The starting design was a 70-residue minibinder that laid two helices across a DinB family protein from a Chitinophagales bacterium. All structures and effects described here came from computation, not from experiment.

The target sequence, possibly one domain of the protein: MSTCNRIADQFAKLFEGDSWIDVNIISTLSTVSAQQAAKKFLGISNSLWEIVNHMIGWREAILKKVMGENISSPDNNFFETITDTSDKAWQETLKRIMASQHMWMKMLEAMNDDQLDEILQPDNQTKYHLIEGILQHDAYHLGQIVLLKKLHE

The starting binder: SKIKLFFLKMAINIIRAWKEDVEELIKKLEKDDSPEAKALRAKLKKFLEELDEMEERKEELKEEEEEEAQ

Structure prediction before any mutation:
């Protein structure tokens, strides 16, 4: 099995499978209502929904960068203000993270292992480093989502 | 394999980062005597215990994987 396919397997496991950190993105988010996602708790800067937006923003940005586009982060670091807290808006957010996952899986499955060592400018980082970074970023923020979900219980 | 061991090490580092965040939240709220803050601290402490157990399990798996790689 190629290194790219092994990485793709870990992306899939973290998103919807038996991940190395014992939780996954879809099973966690599937039980969250729009109202729960929008809730802000005492002492915690971001809602669950804002964290999901942040994850989507970085997933989309780094995917484009790995595919050859120049990308800079916005001033709000993808923590977009939630103005529409309807069930429909939450379902659109969930569709967006699902779409990002399909695009990531397609890219990883089409990638050759030789491409992992390609250095991207201006970061001067390998594609492997950027891809690993998104996996770690997702896993880290998944823990924040799990915490926020438990605070509703 | 080396890839399995890599992900076990990553899991431990992530769990430790989560624990640090939870500990910081508990500390941030430690002087707030409101019922909301007290309830929140209790939930945070319970979650911290769960993270401790999760970390311990990952450390055990990592040690087993290191022995198999020897």
């Amino acid at each position: 099995m190629s290194t790219c396919n092994r990485i793709a397997d870990q992306f899939a496991k973290l998103f919807e499978g038996d991940s190395w950190i014992d939780v996954n993105i879809i099973s966690t988010l599937s039980t969250v209502s729009a109202q729960q996602a929008a809730k802000k708790f005492l002492g915690i800067s971001n809602s669950l929904w804002e964290i999901v937006n942040h994850m989507i923003g970085w997933r989309e940005a780094i995917l484009k960068k790995v595919m050859g586009e120049n990308i800079s982060s916005p001033d709000n670091n993808f923590f977009e203000t939630i103005t529409d807290t309807s069930d429909k808006a939450w379902q659109e957010t969930l569709k967006r993270i699902m779409a990002s996952q399909h695009m990531w899986m397609k890219m990883l499955e089409a990638m050759n292992d030789d491409q992992l060592d390609e250095i991207l400018q201006p970061d001067n980082q390998t594609k492997y480093h950027l891809i690993e970074g998104i996996l770690q970023h997702d896993a880290y923020h998944l823990g924040q989502i799990v915490l926020l979900k438990k605070l509703h219980e | 394999s080396k890839i399995k061991l890599f992900f076990l090490k990553m899991a431990i580092n992530i769990i430790r980062a989560w624990k640090e965040d939870v500990e910081e939240l508990i500390k941030k709220l430690e002087k707030d005597d409101s019922p909301e803050a007290k309830a929140l601290r209790a939930k945070l402490k319970k979650f911290l215990e769960e993270l401790d157990e999760m970390e311990e399990r990952k450390e055990e798996l990592k040690e087993e994987e290191e022995e198999e790689a020897q």

The binder's first helix set Phe7, Met10 and Ala11 against target Trp20, and Trp18 against target Ile21, Tyr140 and Gly143. The second helix covered target Leu42, Leu147 and Leu151 and formed salt bridges to target Lys150 and Asp22. This design was the initial running best, and each candidate was made by mutating the running best of the moment.

The first candidate combined Leu25Ile, Phe47Val and Lys58Leu. Leu25 had touched target Ile44, Phe47 had covered target Val146, Leu147 and Lys150, and Lys58 had bonded to target Asp22 and the Trp20 backbone. The modeled complex suggested much looser binding. Ile25 kept its partner, but Val47 reached only target Leu147, Leu58 made no lasting contact, and several contacts elsewhere disappeared. Lost aromatic surface and lost charge pairing may both have contributed.

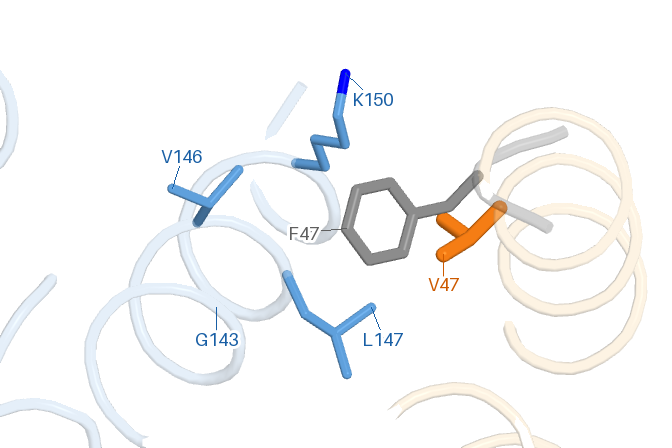
Phe47Val near target Val146, Leu147 and Lys150, with the old side chain gray, the new one orange and target residues blue. Each close-up shows one of several predicted models, with close polar atoms joined by dashes; only those that persist from model to model count as bonds in the text.

Lys43Val replaced a second-helix lysine that lay against target Leu151 and hydrogen-bonded to the backbone of that residue and of Glu153. With this mutation, binding was predicted to weaken greatly. The binder could not be placed reliably, perhaps because valine is short and its side chain cannot donate a hydrogen bond.

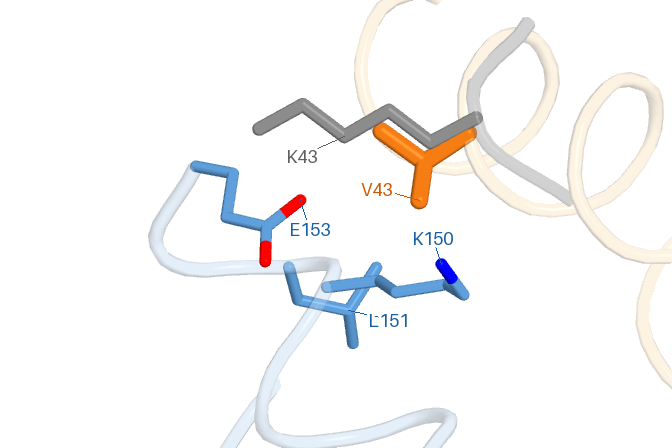
Lys43Val beside target Lys150, Leu151 and Glu153.

Met10Val and Asp32Glu changed a methionine resting on target Trp20 and Gln136 and a loop aspartate that grazed target Leu42. The computed effect was roughly neutral. Val10 retained only target Gln136, Glu32 stayed peripheral, and binder Leu25 picked up target Gly43. The methionine's contact with the tryptophan thus seemed dispensable, though neither mutation was kept.

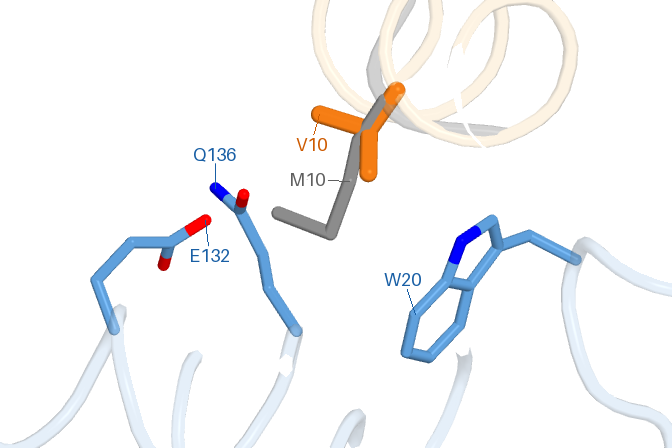
Met10Val with target Trp20, Glu132 and Gln136.

Glu36Leu, Phe47Asp and Glu50Leu altered the second helix, where Glu36 had touched target Leu42, Phe47 the patch around target Leu147, and Glu50 the charge of target Lys150. Modeling pointed to far looser binding, and no dependable arrangement emerged. Placing a carboxylate on a nonpolar patch and removing a salt bridge were both plausible costs.

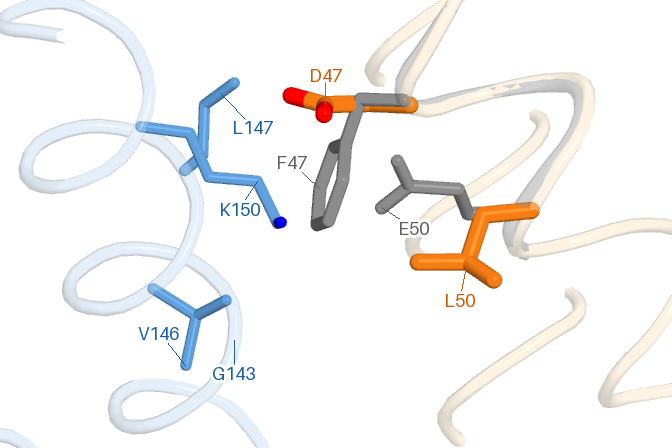
Phe47Asp and Glu50Leu, overlaid on the earlier design's pose, near target Val146, Leu147 and Lys150.

Glu50Asn and Met54Ser changed the partner of target Lys150 and a methionine lying against target Ile21 and Asp22. Introducing the pair was expected to weaken binding sharply. The binder's position became uncertain. Asparagine lacks the charge for a salt bridge and serine offers little packing surface, so either could have been responsible.

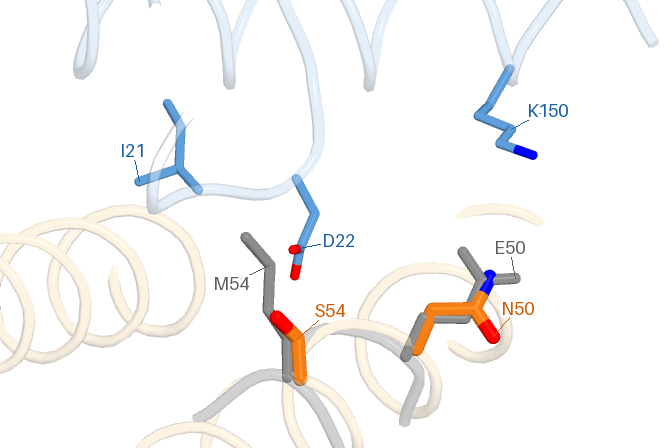
Met54Ser and Glu50Asn with target Ile21, Asp22 and Lys150.

Another candidate paired Lys43Val with Met54Phe, at the positions that met target Leu151 and Glu153, and target Ile21 and Asp22, respectively. The prediction was strongly unfavorable, with no trustworthy placement. Since Lys43Val had been very costly alone, this said little about the phenylalanine.

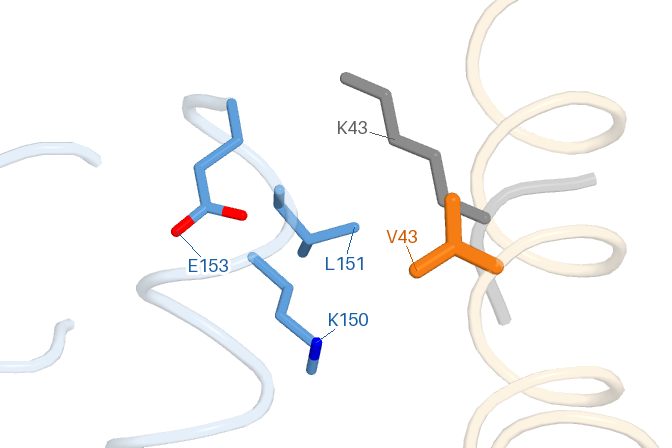
Lys43Val facing target Lys150, Leu151 and Glu153.

Leu8Ile, Met10Gln and Asp21Phe all fell in the first helix. Leu8 had no stable partner, Met10 had touched target Trp20 and Gln136, and Asp21 had hydrogen-bonded to target Tyr140. The modeled complex indicated tighter binding, and this candidate became the running best.

Phe21 now lay against target Gln144 and Leu147, while binder Gln10 only brushed the target and Ile8 stayed clear. Binder Ile14 gained target Ile21, and Trp18 added a hydrogen bond to the backbone of target Ala139. Against that, binder Ile3, Phe7 and Arg57 lost their hold on target Arg6, Leu135 and Asp22, respectively. The new aromatic packing was a plausible source of the gain, but none of the three mutations was tested alone.

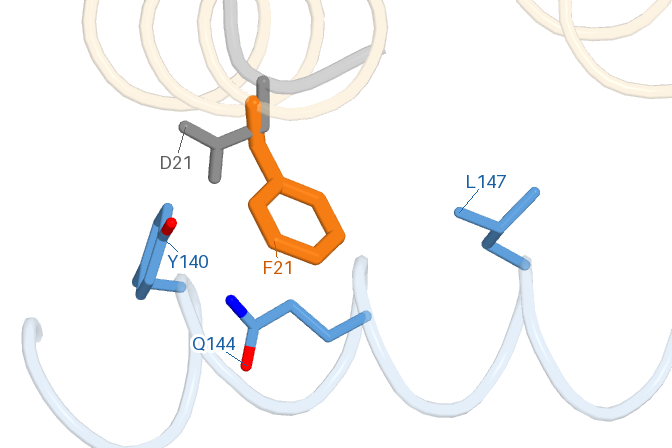
Asp21Phe among target Tyr140, Gln144 and Leu147.

Leu29Tyr, Leu40Lys and Lys43Met came next. Both leucines had touched target Leu42, Leu40 and Lys43 had shared target Leu151, and the lysine had bonded to its backbone. With these mutations, binding was predicted to fall steeply, and the complex could not be modeled with confidence. A charge among leucines, a bulkier ring and a missing hydrogen bond were all possible causes.

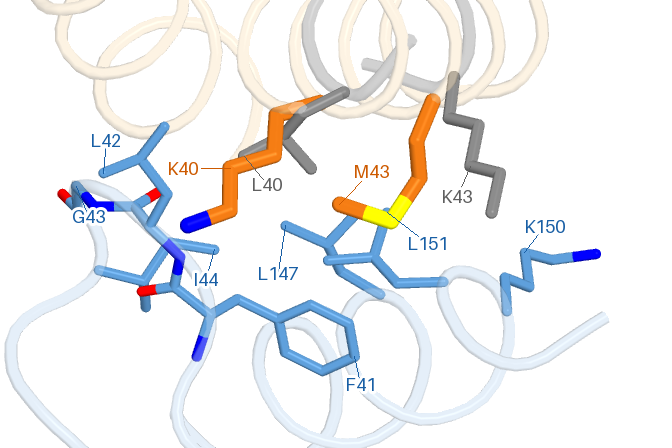
Lys43Met and Leu40Lys, overlaid on the earlier design's pose, near target Leu42, Ile44, Leu147 and Leu151.

Ala11Met enlarged a first-helix residue that sat against target Trp20. The computed effect was unfavorable. Met11 still touched the tryptophan, but binder Phe7 no longer did, and the contacts recently gained by Ile14 and Trp18 vanished. The longer side chain probably crowded a spot where alanine let the helix sit close.

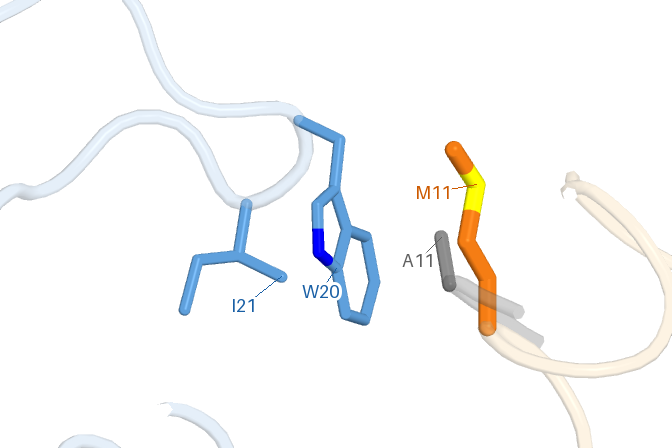
Ala11Met beside target Trp20 and Ile21.

Ile14Arg changed the residue one turn along, which had nestled against target Ile21 and Ala139. The model suggested much looser binding. Arginine kept both partners, and binder Lys4 and Ile8 reached target Trp20, but Ala17 left target Tyr140 and Met54 left target Ile21 and Asp22. Fitting a long, charged side chain into this nonpolar site apparently shifted the binder.

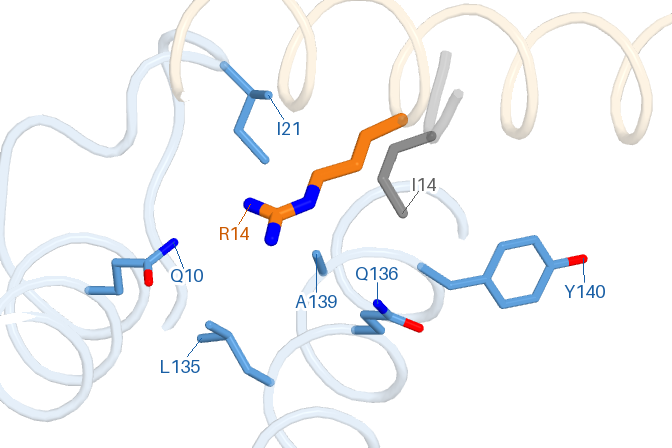
Ile14Arg with target Ile21, Gln136, Ala139 and Tyr140.

Lys43Thr returned to the lysine that lay along target Leu151 and bonded to its backbone. With threonine there, binding was expected to weaken greatly. Thr43 still touched the leucine but made no hydrogen bond. Together with the valine and methionine candidates, this suggested that the position needed both reach and a hydrogen-bond donor.

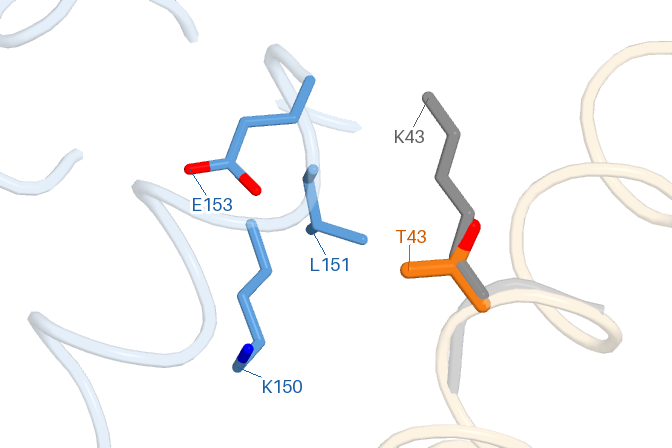
Lys43Thr near target Lys150, Leu151 and Glu153.

Phe21Ile, Leu40Met and Glu50Val replaced the ring on target Gln144 and Leu147, the leucine on target Leu42 and Leu151, and the glutamate paired with target Lys150. The set was predicted to be highly unfavorable. No reliable structure was available to explain why, though every candidate that gave up Glu50 had fared badly, always alongside other mutations.

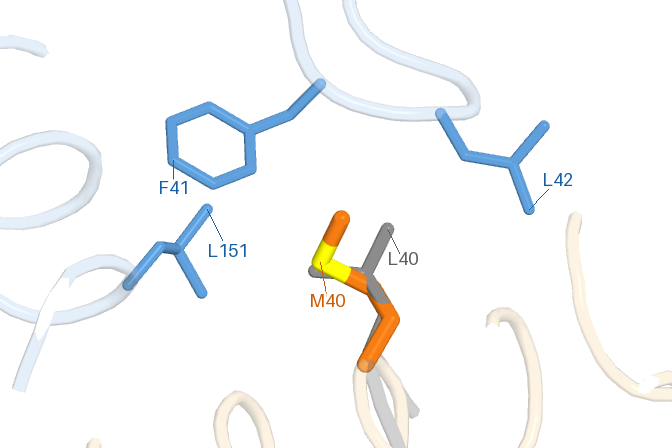
Leu40Met with target Phe41, Leu42 and Leu151.

Ile3Tyr and Leu25Thr lay toward opposite ends of the first helix, where Ile3 now only skimmed target Arg6 and Leu25 touched target Ile44. The modeled complex suggested tighter binding, and both were carried forward. Tyr3 rested against the arginine, Thr25 kept target Ile44, and binder Leu29 gained target Gly43. Aromatic rings often pair well with arginine, and the smaller threonine may have let the helix approach the target loop, but their contributions could not be separated.

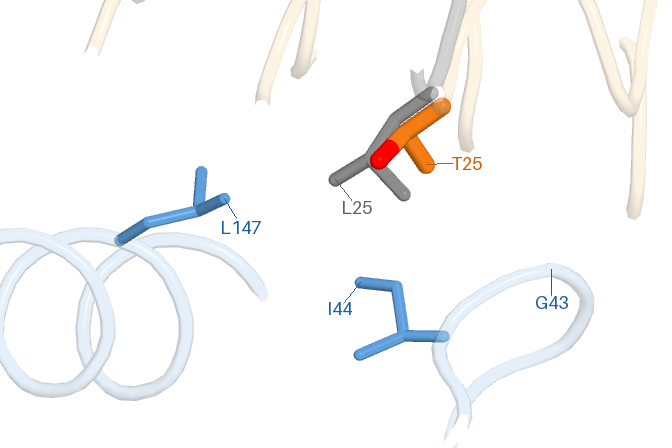
Leu25Thr beside target Gly43, Ile44 and Leu147.

Phe7Leu exchanged a ring that had contacted target Gln10 and Trp20. With leucine in its place, binding was predicted to improve, and the candidate became the running best. Leu7 touched the same residues, so the contacts did not explain the gain.

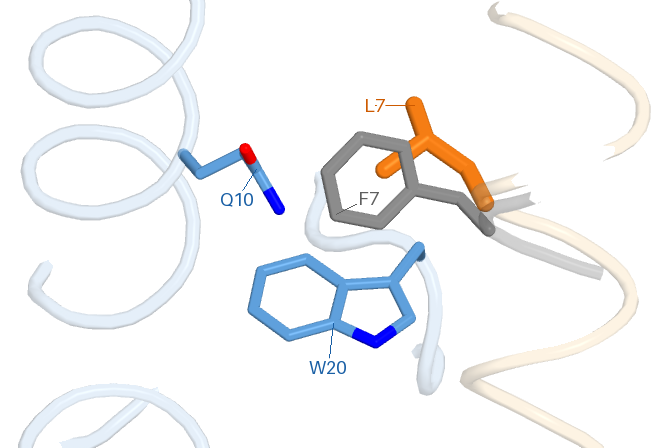
Phe7Leu with target Gln10 and Trp20.

Met54Lys put a charge where methionine had leaned on target Ile21 and Asp22. It had essentially no computed effect and was not kept. Lys54 formed a salt bridge to target Asp22, which probably offset the packing it gave up.

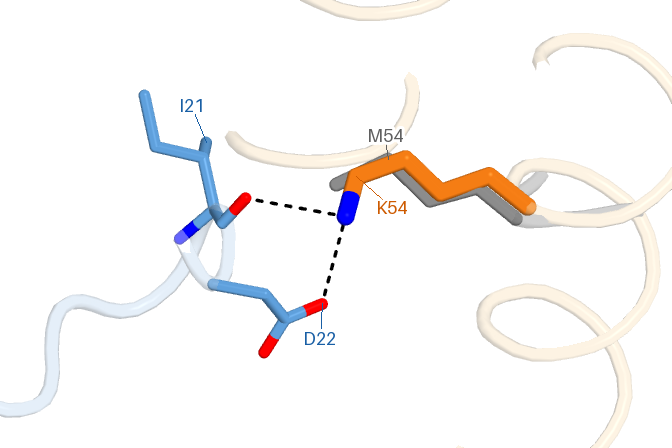
Met54Lys next to target Ile21 and Asp22.

Glu20Lys, in the first helix, came with Leu51Tyr and Glu53Ala, in the second. None of the original residues had a persistent target contact. Modeling suggested far looser binding, with no convincing placement of the binder. Direct contacts offered no explanation, although the mutations might have disturbed the binder's own helical packing.

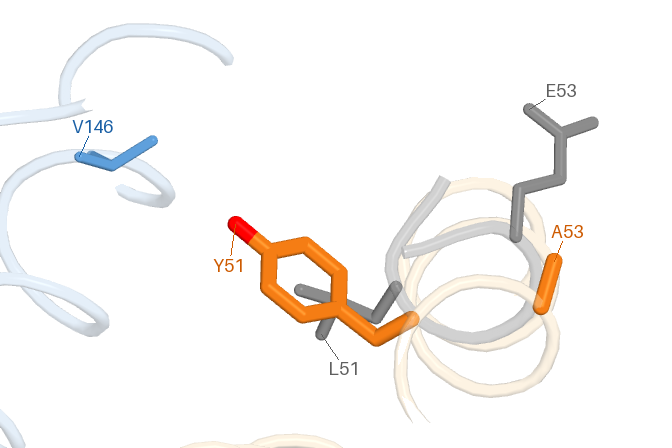
Leu51Tyr and Glu53Ala near target Val146.

The best design overall carried Ile3Tyr, Phe7Leu, Leu8Ile, Met10Gln, Asp21Phe and Leu25Thr, and was predicted to bind far better than the start. In its confidently modeled interface, Tyr3 also hydrogen-bonded to the backbone of target Arg6, and binder Gln10 to target Glu132.

Its sequence: SKYKLFLIKQAINIIRAWKEFVEETIKKLEKDDSPEAKALRAKLKKFLEELDEMEERKEELKEEEEEEAQ

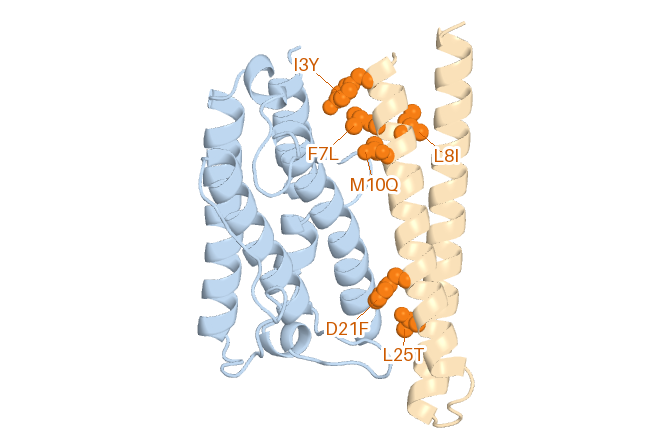
The whole final complex, with the target pale blue, the binder pale orange and side chains that differ from the start as orange spheres.

Against this target, the predictions favored a largely nonpolar first helix. They preferred leucine at binder position 7 and a small alanine at 11 beside target Trp20, and isoleucine at 14 against target Ile21 and Ala139. Trp18, never varied, supplied packing and backbone hydrogen bonds around target Tyr140. Aromatic rings at binder positions 3 and 21, facing target Arg6 and Leu147, were favored as parts of combined changes.

On the second helix, the clearest predicted need was Lys43, reaching the backbone of target Leu151. Less direct evidence supported keeping Leu40 and Phe47 on the target's leucine-rich surface, and Glu50 and Lys58 opposite target Lys150 and Asp22. Binder position 54 accepted either methionine or lysine. The predictions argued against added bulk at 11, charges at nonpolar sites such as 14, and side chains at 43 that could not make the hydrogen bond.